# Editing a minibinder against a bacterial protein-tyrosine-phosphatase

A phenylalanine in a loop of the target, a bacterial protein-tyrosine-phosphatase, lay between two helices of the 65-residue starting minibinder. All structures and binding outcomes described here were computed, and none was measured in an assay.

Target sequence: MIRVLFVCLGNICRSPTAEGMLRRRIREAGLADRVEIDSCGVGPWHVGEPPDARARKAAARRGLDIGDLRGRQLVAADFSRFDYLLAMDHDNLATLEKQRPADCRAHVGLFLAYAGLADTPVPDPYFGGERGFEEMMDLLESACEGLVASLEQRLEASS

Starting binder sequence: SNMSPEEKQREMLRRIREQGILEPDLFQKLKTYDEVDWDAVLSYLRYMGKNDQARRVQALMRLLQ

In silico complex, binder last:
Amino acid sequence: MIRVLFVCLGNICRSPTAEGMLRRRIREAGLADRVEIDSCGVGPWHVGEPPDARARKAAARRGLDIGDLRGRQLVAADFSRFDYLLAMDHDNLATLEKQRPADCRAHVGLFLAYAGLADTPVPDPYFGGERGFEEMMDLLESACEGLVASLEQRLEASS
Amino acid sequence: SNMSPEEKQREMLRRIREQGILEPDLFQKLKTYDEVDWDAVLSYLRYMGKNDQARRVQALMRLLQ
């Protein structure tokens, strides 16, 4: 079982959408029994809340239903439970690295590396209009494609 | 009287800067957006307990619309 955690600031726009997208792609690839996926936020502000309505609308336009997801905050146990902790931006990454235990074995890095975009953040869409949410969707889709391919290679090499 | 959406956003940001309505970090972040959702800005300010800032932004929104 490979465990993947997406991390953004509030867990209402970027990370829950990435969770839903990766879960759909993992199911389509026949890997649902081998990959677990979750998301969380660095901040506490939206614990228990559904994803932002604008993110849910953008996801729905692409056939993705994320409305049953609820925000939660990053906890210390996440560093031992998950094999991947994937940050949406450099601020999220810095927080992960600061909180990372010395014995952490997880891969901690930027999600868009899986889109072939080194050192590149998913911009926070929160203060922007609908175009910003569609741009978020495009970036997340590209990175999810690369991540699925990487996970397939890892799982194949383990067999 | 008939400013474009782009002209309205530029005027909003200009007045916010001149009057010092928002914290510098938030102001600089808003400048990076092609299109600012001012209702989202109001929601954020109220959620963070910055009600005076929210009231001043809302007043500008009404003035320019």

That phenylalanine, F127, was surrounded by binder residues L26, K29 and L30 of helix 2 and V41 and Y44 of helix 3. The binder loop between these helices ran along target residues D124 to G129, while binder Y47 reached target W45 and E49. Each step edited the best design so far, called the current lead.

## Step 1: L26M+Y33Q+V36R

Modeling suggested that, upon L26M+Y33Q+V36R, the binder lost much of its affinity. L26 had packed against target F127, which V36 only grazed, while Y33 had hydrogen-bonded to the target's D124 backbone and covered P125, F127 and G128. The variant could not be placed reliably on the target. Losing the broad tyrosine ring was a plausible cause, though no edit was isolated.

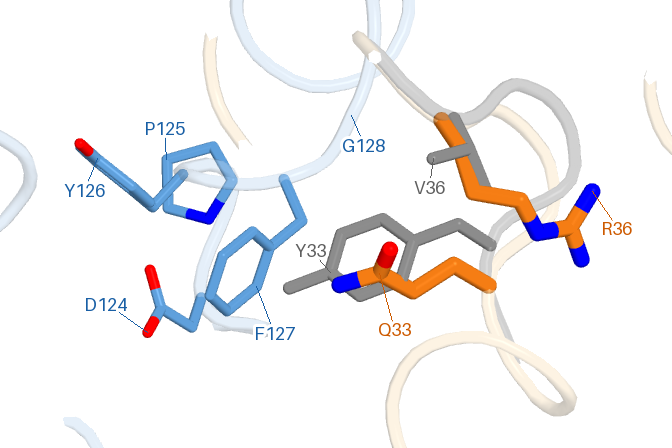
Y33Q+V36R laid onto the earlier pose, with old side chains gray, new ones orange and target residues D124 to G128 blue. Here and below, any dashes link polar atoms that lie close in one sampled model; the text goes by what most predictions agree on, which may be fewer bonds.

## Step 2: Y33Q+E35D+D37G

The Y33Q+E35D+D37G variant's predicted affinity sank far below that of the current lead. In the binder loop, E35 and D37 had formed backbone hydrogen bonds with target G129 and F127, respectively, and D37 a salt bridge with target R54. No dependable pose emerged. Glycine removed a charge and may have loosened a loop already deprived of Y33.

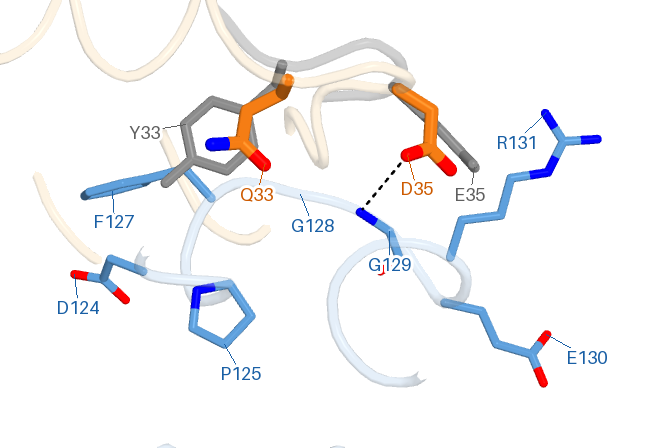
Y33Q+E35D beside target D124, P125 and F127 to R131.

## Step 3: L30Y+E35T+V36L

Against the current lead, L30Y+E35T+V36L was predicted to bind far more weakly. L30 had rested on target F127 and E35 on G129, but the new contacts were uncertain. Tyrosine may have crowded F127, or branched threonine may have distorted the binder loop.

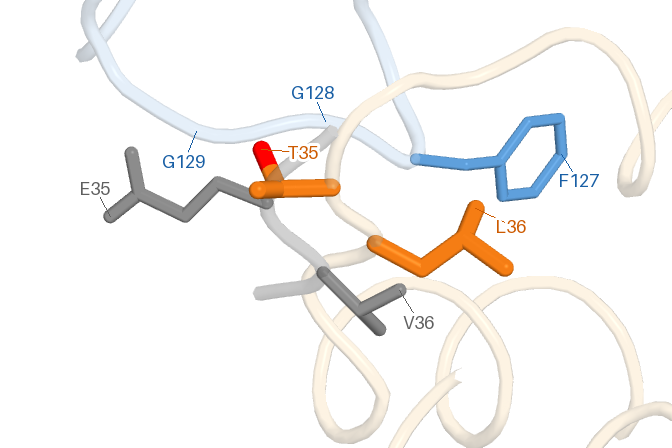
E35T+V36L near target F127, G128 and G129.

## Step 4: K29Y

Upon K29Y, the binder's modeled affinity fell sharply. This helix 2 lysine had both packed against target F127 and formed a salt bridge with D124. The variant had no trustworthy pose, suggesting that a rigid ring could not replace a flexible, positively charged chain.

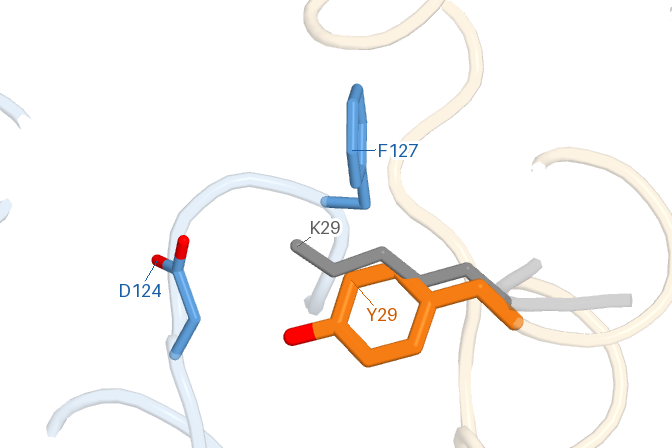
K29Y with target D124 and F127.

## Step 5: Y33W+V36M+D37W

The Y33W+V36M+D37W variant's computed affinity dropped far below the current lead's. All three loop residues grew, and no convincing complex was found. The edits removed both the hydroxyl available to the target's D124 backbone and the charge paired with R54, and the tryptophans may have been too bulky for two closely apposed loops.

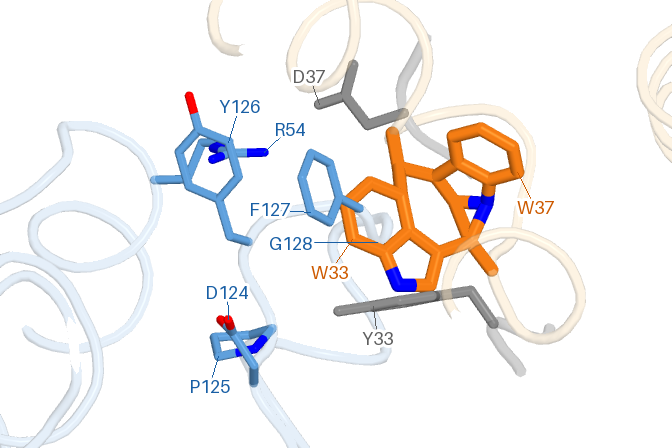
Y33W+D37W laid onto the earlier pose, with target R54 and D124 to G128.

## Step 6: L13F+D34E

Compared with the current lead, L13F+D34E gave stronger predicted binding, and both edits were carried forward. Binder position 13, in helix 1, had no steady target contact before or after. In the loop, D34 had also lacked a partner, whereas E34 formed a salt bridge with target R131. This charge pair offered a possible explanation, but an indirect effect of F13 could not be excluded.

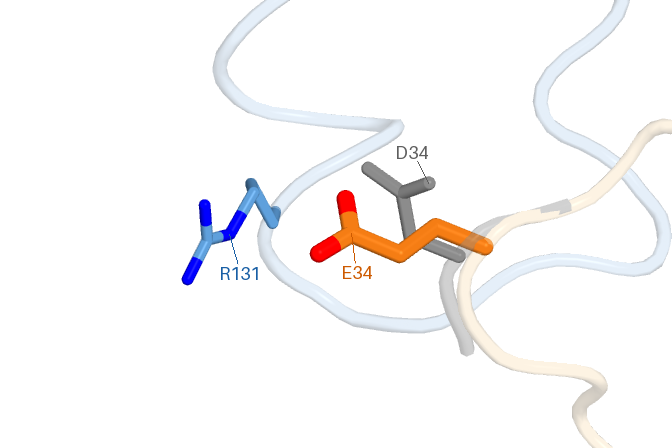
D34E beside target R131.

## Step 7: Y33F+E34Q+V41T

Modeling indicated a large loss of affinity upon Y33F+E34Q+V41T. The edits removed the Y33 hydroxyl near target D124, neutralized the partner of target R131, and put a polar group where V41 had touched target F127. Any of these could have hurt, and the pose was too uncertain to distinguish them.

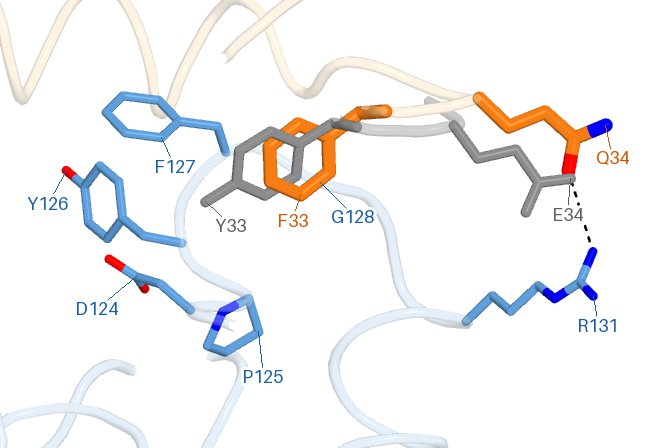
Y33F+E34Q with target D124 to G128 and R131.

## Step 8: V41I+Y44F+Y47H

The V41I+Y44F+Y47H variant's expected affinity fell below the current lead's. In helix 3, I41 and F44 still packed against target F127. H47 kept the hydrogen bond to the target's W45 backbone but lost tyrosine's packing on that residue, and binder Y33 lost contact with target P125. Reduced nonpolar contact may have accounted for the decline.

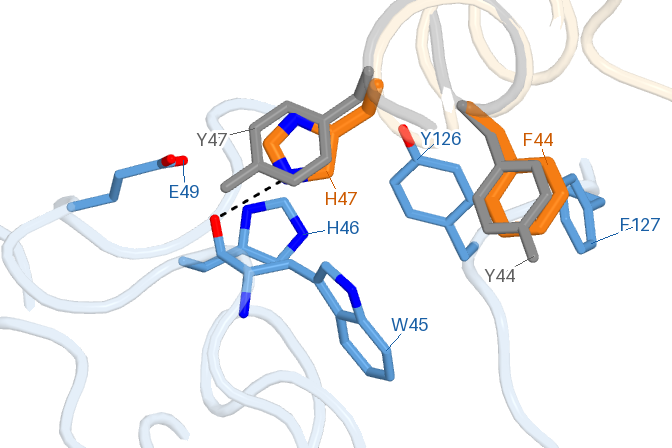
Y44F+Y47H among target W45, H46, E49, Y126 and F127.

## Step 9: L30V+A40E+V41A

Relative to the current lead, L30V+A40E+V41A was computed to be far weaker. L30 and V41 had flanked target F127, and A40, in helix 3, had sat against target Y126. No reliable pose remained. Smaller side chains could have left gaps around F127, while glutamate brought bulk and charge to a nonpolar contact.

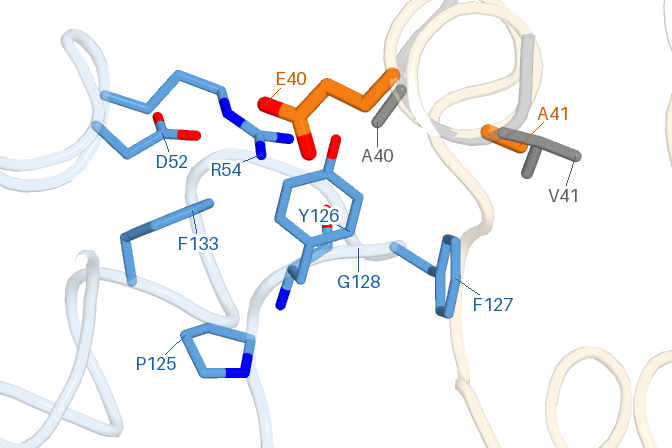
A40E+V41A laid onto the earlier pose, with target residues including R54, Y126 and F127.

## Step 10: G20E+L26F+Y44H

Modeling suggested that the binder gained affinity upon G20E+L26F+Y44H, and this variant became the current lead. Binder loop position 20 remained without a steady target contact, while F26 and H44 packed against target F127, as their predecessors had. Binder Y47 exchanged its hydrogen bond to the target's W45 backbone for one to E49 and gained packing on H46. The fit around F127 may have improved, although this step alone could not apportion credit.

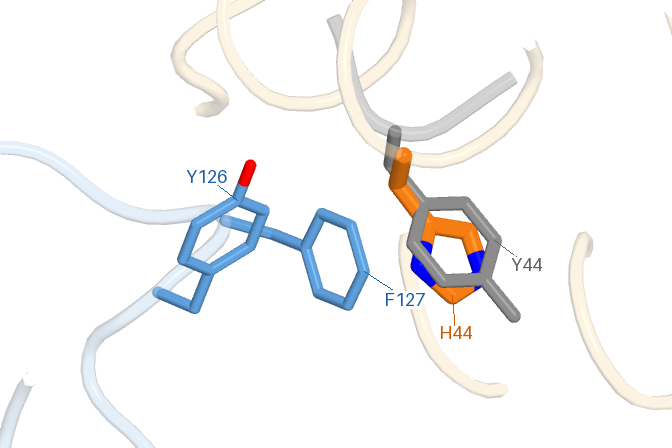
Y44H beside target Y126 and F127.

## Step 11: H44Y

The H44Y variant's predicted affinity sank far below the current lead's. The restored tyrosine still touched target F127, but binder Y47 lost its contacts with target H46 and E49. Histidine therefore mattered in this background, perhaps because its smaller ring let helix 3 settle more favorably with F26 present.

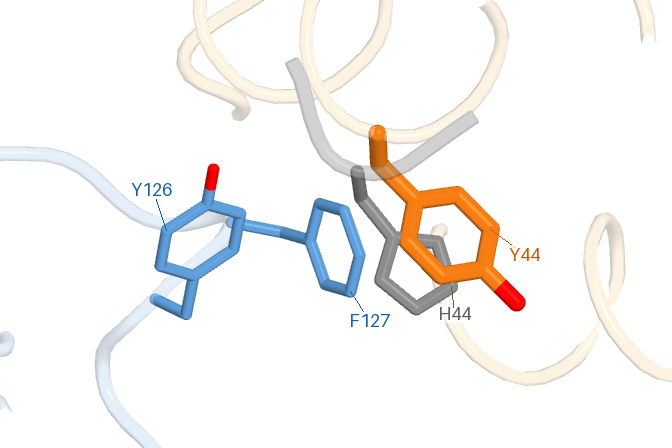
H44Y with target Y126 and F127.

## Step 12: F26R+H44W

Set against the current lead, F26R+H44W was far weaker in the predictions. W44 kept contact with target F127, but R26 found no steady partner, and binder K29 also came away from that ring. Charged arginine probably suited this nonpolar pocket poorly, although replacing H44 may also have contributed.

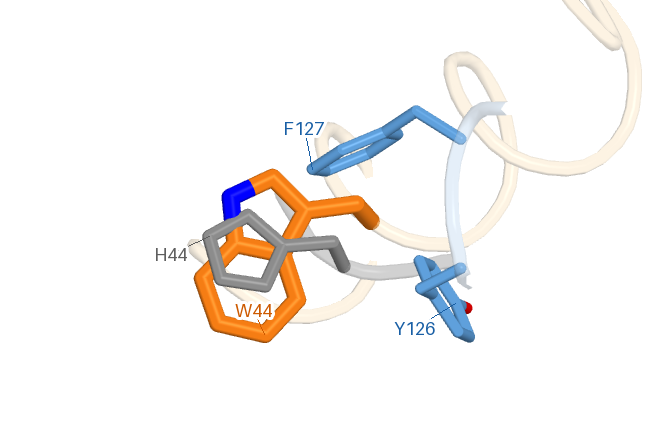
H44W near target Y126 and F127.

## Step 13: E35N+D37H+Y47Q

Upon E35N+D37H+Y47Q, the binder lost much of its modeled affinity. N35 lost the backbone hydrogen bond to target G129. H37 kept the one to F127 but merely packed against R54 and G128, without a salt bridge. Q47 only brushed target W45 and H46 and lacked the bond to E49. New contacts from binder K29 to target D124 and binder A40 to target F127 evidently did not compensate.

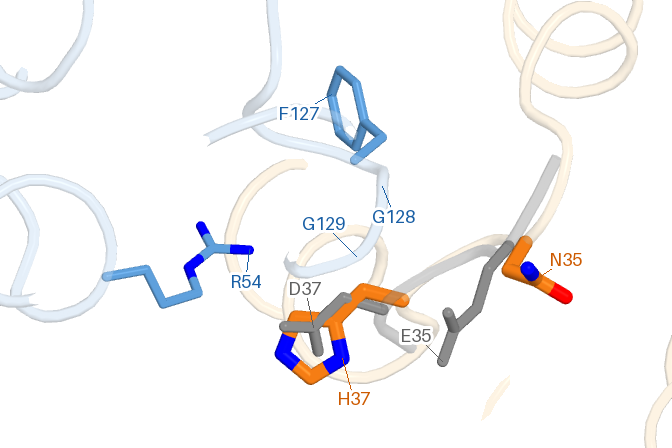
E35N+D37H with target R54 and F127 to G129.

## Step 14: A40E

The A40E variant's computed affinity fell far below the current lead's. Alanine had fitted against target Y126, and glutamate alone sufficed to leave the binder without a credible pose. The position appeared to offer too little room, or too little water, for a larger charged group.

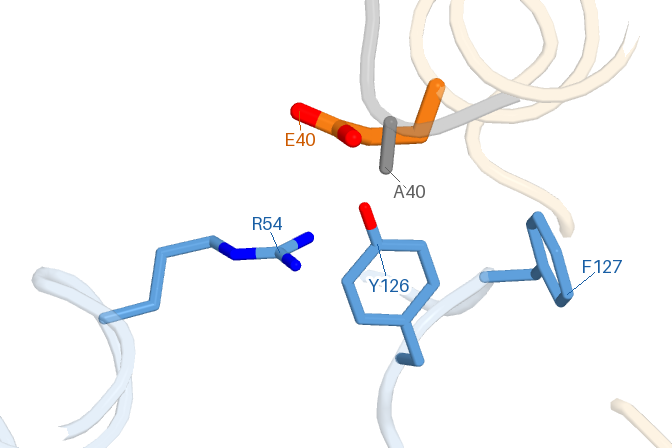
A40E near target R54, Y126 and F127.

## Step 15: H44L

Versus the current lead, H44L was predicted to be much weaker. Leucine still packed against target F127, but binder Y47 lost target H46 and E49, and binder M48 lost its packing on target W45. Since tyrosine had also fared badly, histidine's particular shape and polarity seemed to support contacts farther along helix 3.

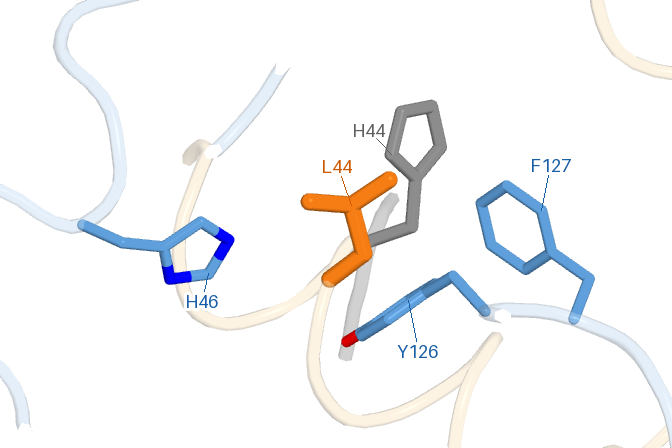
H44L with target H46, Y126 and F127.

## Step 16: Y47I

Modeling pointed to a gain in affinity upon Y47I, which was carried forward. Tyrosine had touched target H46 and hydrogen-bonded to E49, whereas isoleucine packed against W45. A compact hydrophobic group may have suited that tryptophan better, consistent with the poor packing of polar histidine and glutamine here in earlier combinations.

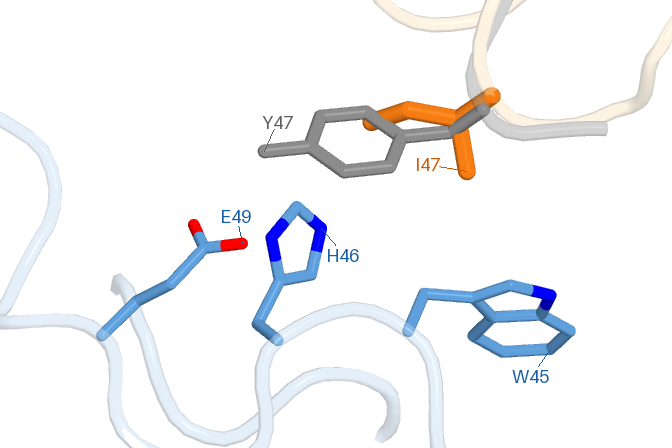
Y47I beside target W45, H46 and E49.

## Step 17: K29H

The K29H variant's expected affinity dropped far below the current lead's. Its placement on the target was unresolved, as with K29Y. In this lead, K29 packed against target F127 without a steady salt bridge to D124, so lysine's value may have lain in its long, flexible chain as well as its charge.

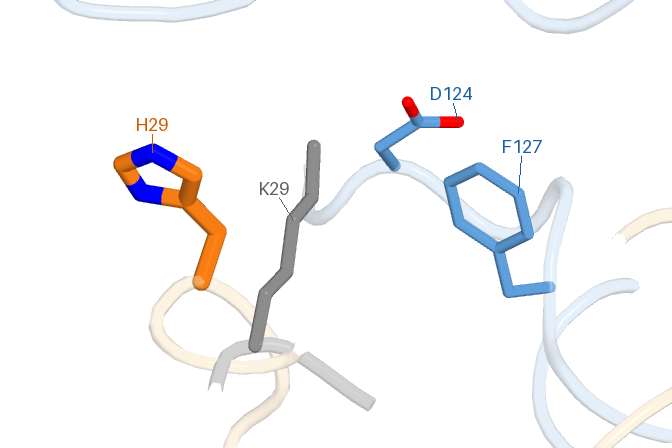
K29H laid onto the earlier pose, with target D124 and F127.

## Step 18: E34D

Against the current lead, E34D was about equivalent in predicted binding, and E34 was retained. Aspartate also formed the salt bridge with target R131. Either acid thus served in this background, which cautioned against crediting the gain in step 6 to glutamate's longer reach.

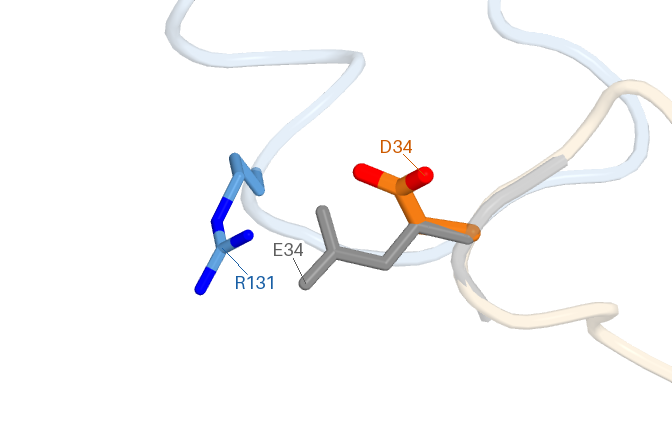
E34D beside target R131.

## What the target favored in a binder

The best design was that of step 16, carrying L13F+G20E+L26F+D34E+Y44H+Y47I. It was predicted to bind far better than the starting design, with a confidently modeled interface.

Final binder sequence: SNMSPEEKQREMFRRIREQEILEPDFFQKLKTYEEVDWDAVLSHLRIMGKNDQARRVQALMRLLQ

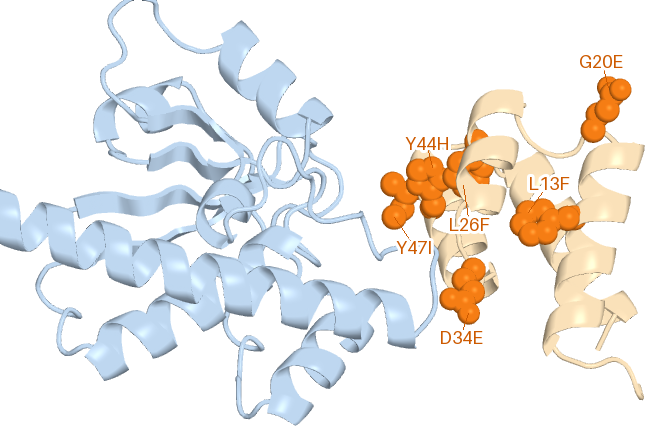
The whole final complex, with the target pale blue, the binder pale orange and side chains that differ from the start as orange spheres.

The predictions favored a close-fitting pocket for target F127, built from the binder's hydrophobic F26 and L30, flexible K29 and compact H44. Single edits argued against tyrosine or histidine at binder position 29 and tyrosine or leucine at 44. Nearby, target Y126 favored small A40 over glutamate, and target W45 was well served by nonpolar I47 and M48.

In the binder loop, the favored design kept Y33 hydrogen-bonded to the target's D124 backbone, the backbones of E35 and D37 paired with target G129 and F127, and acids at 34 and 37 facing target R131 and R54. Variants that replaced Y33, removed either of these charges, or put arginine at 26 all had far weaker predicted binding. Those changes appeared best avoided, although each was tested only alongside other edits.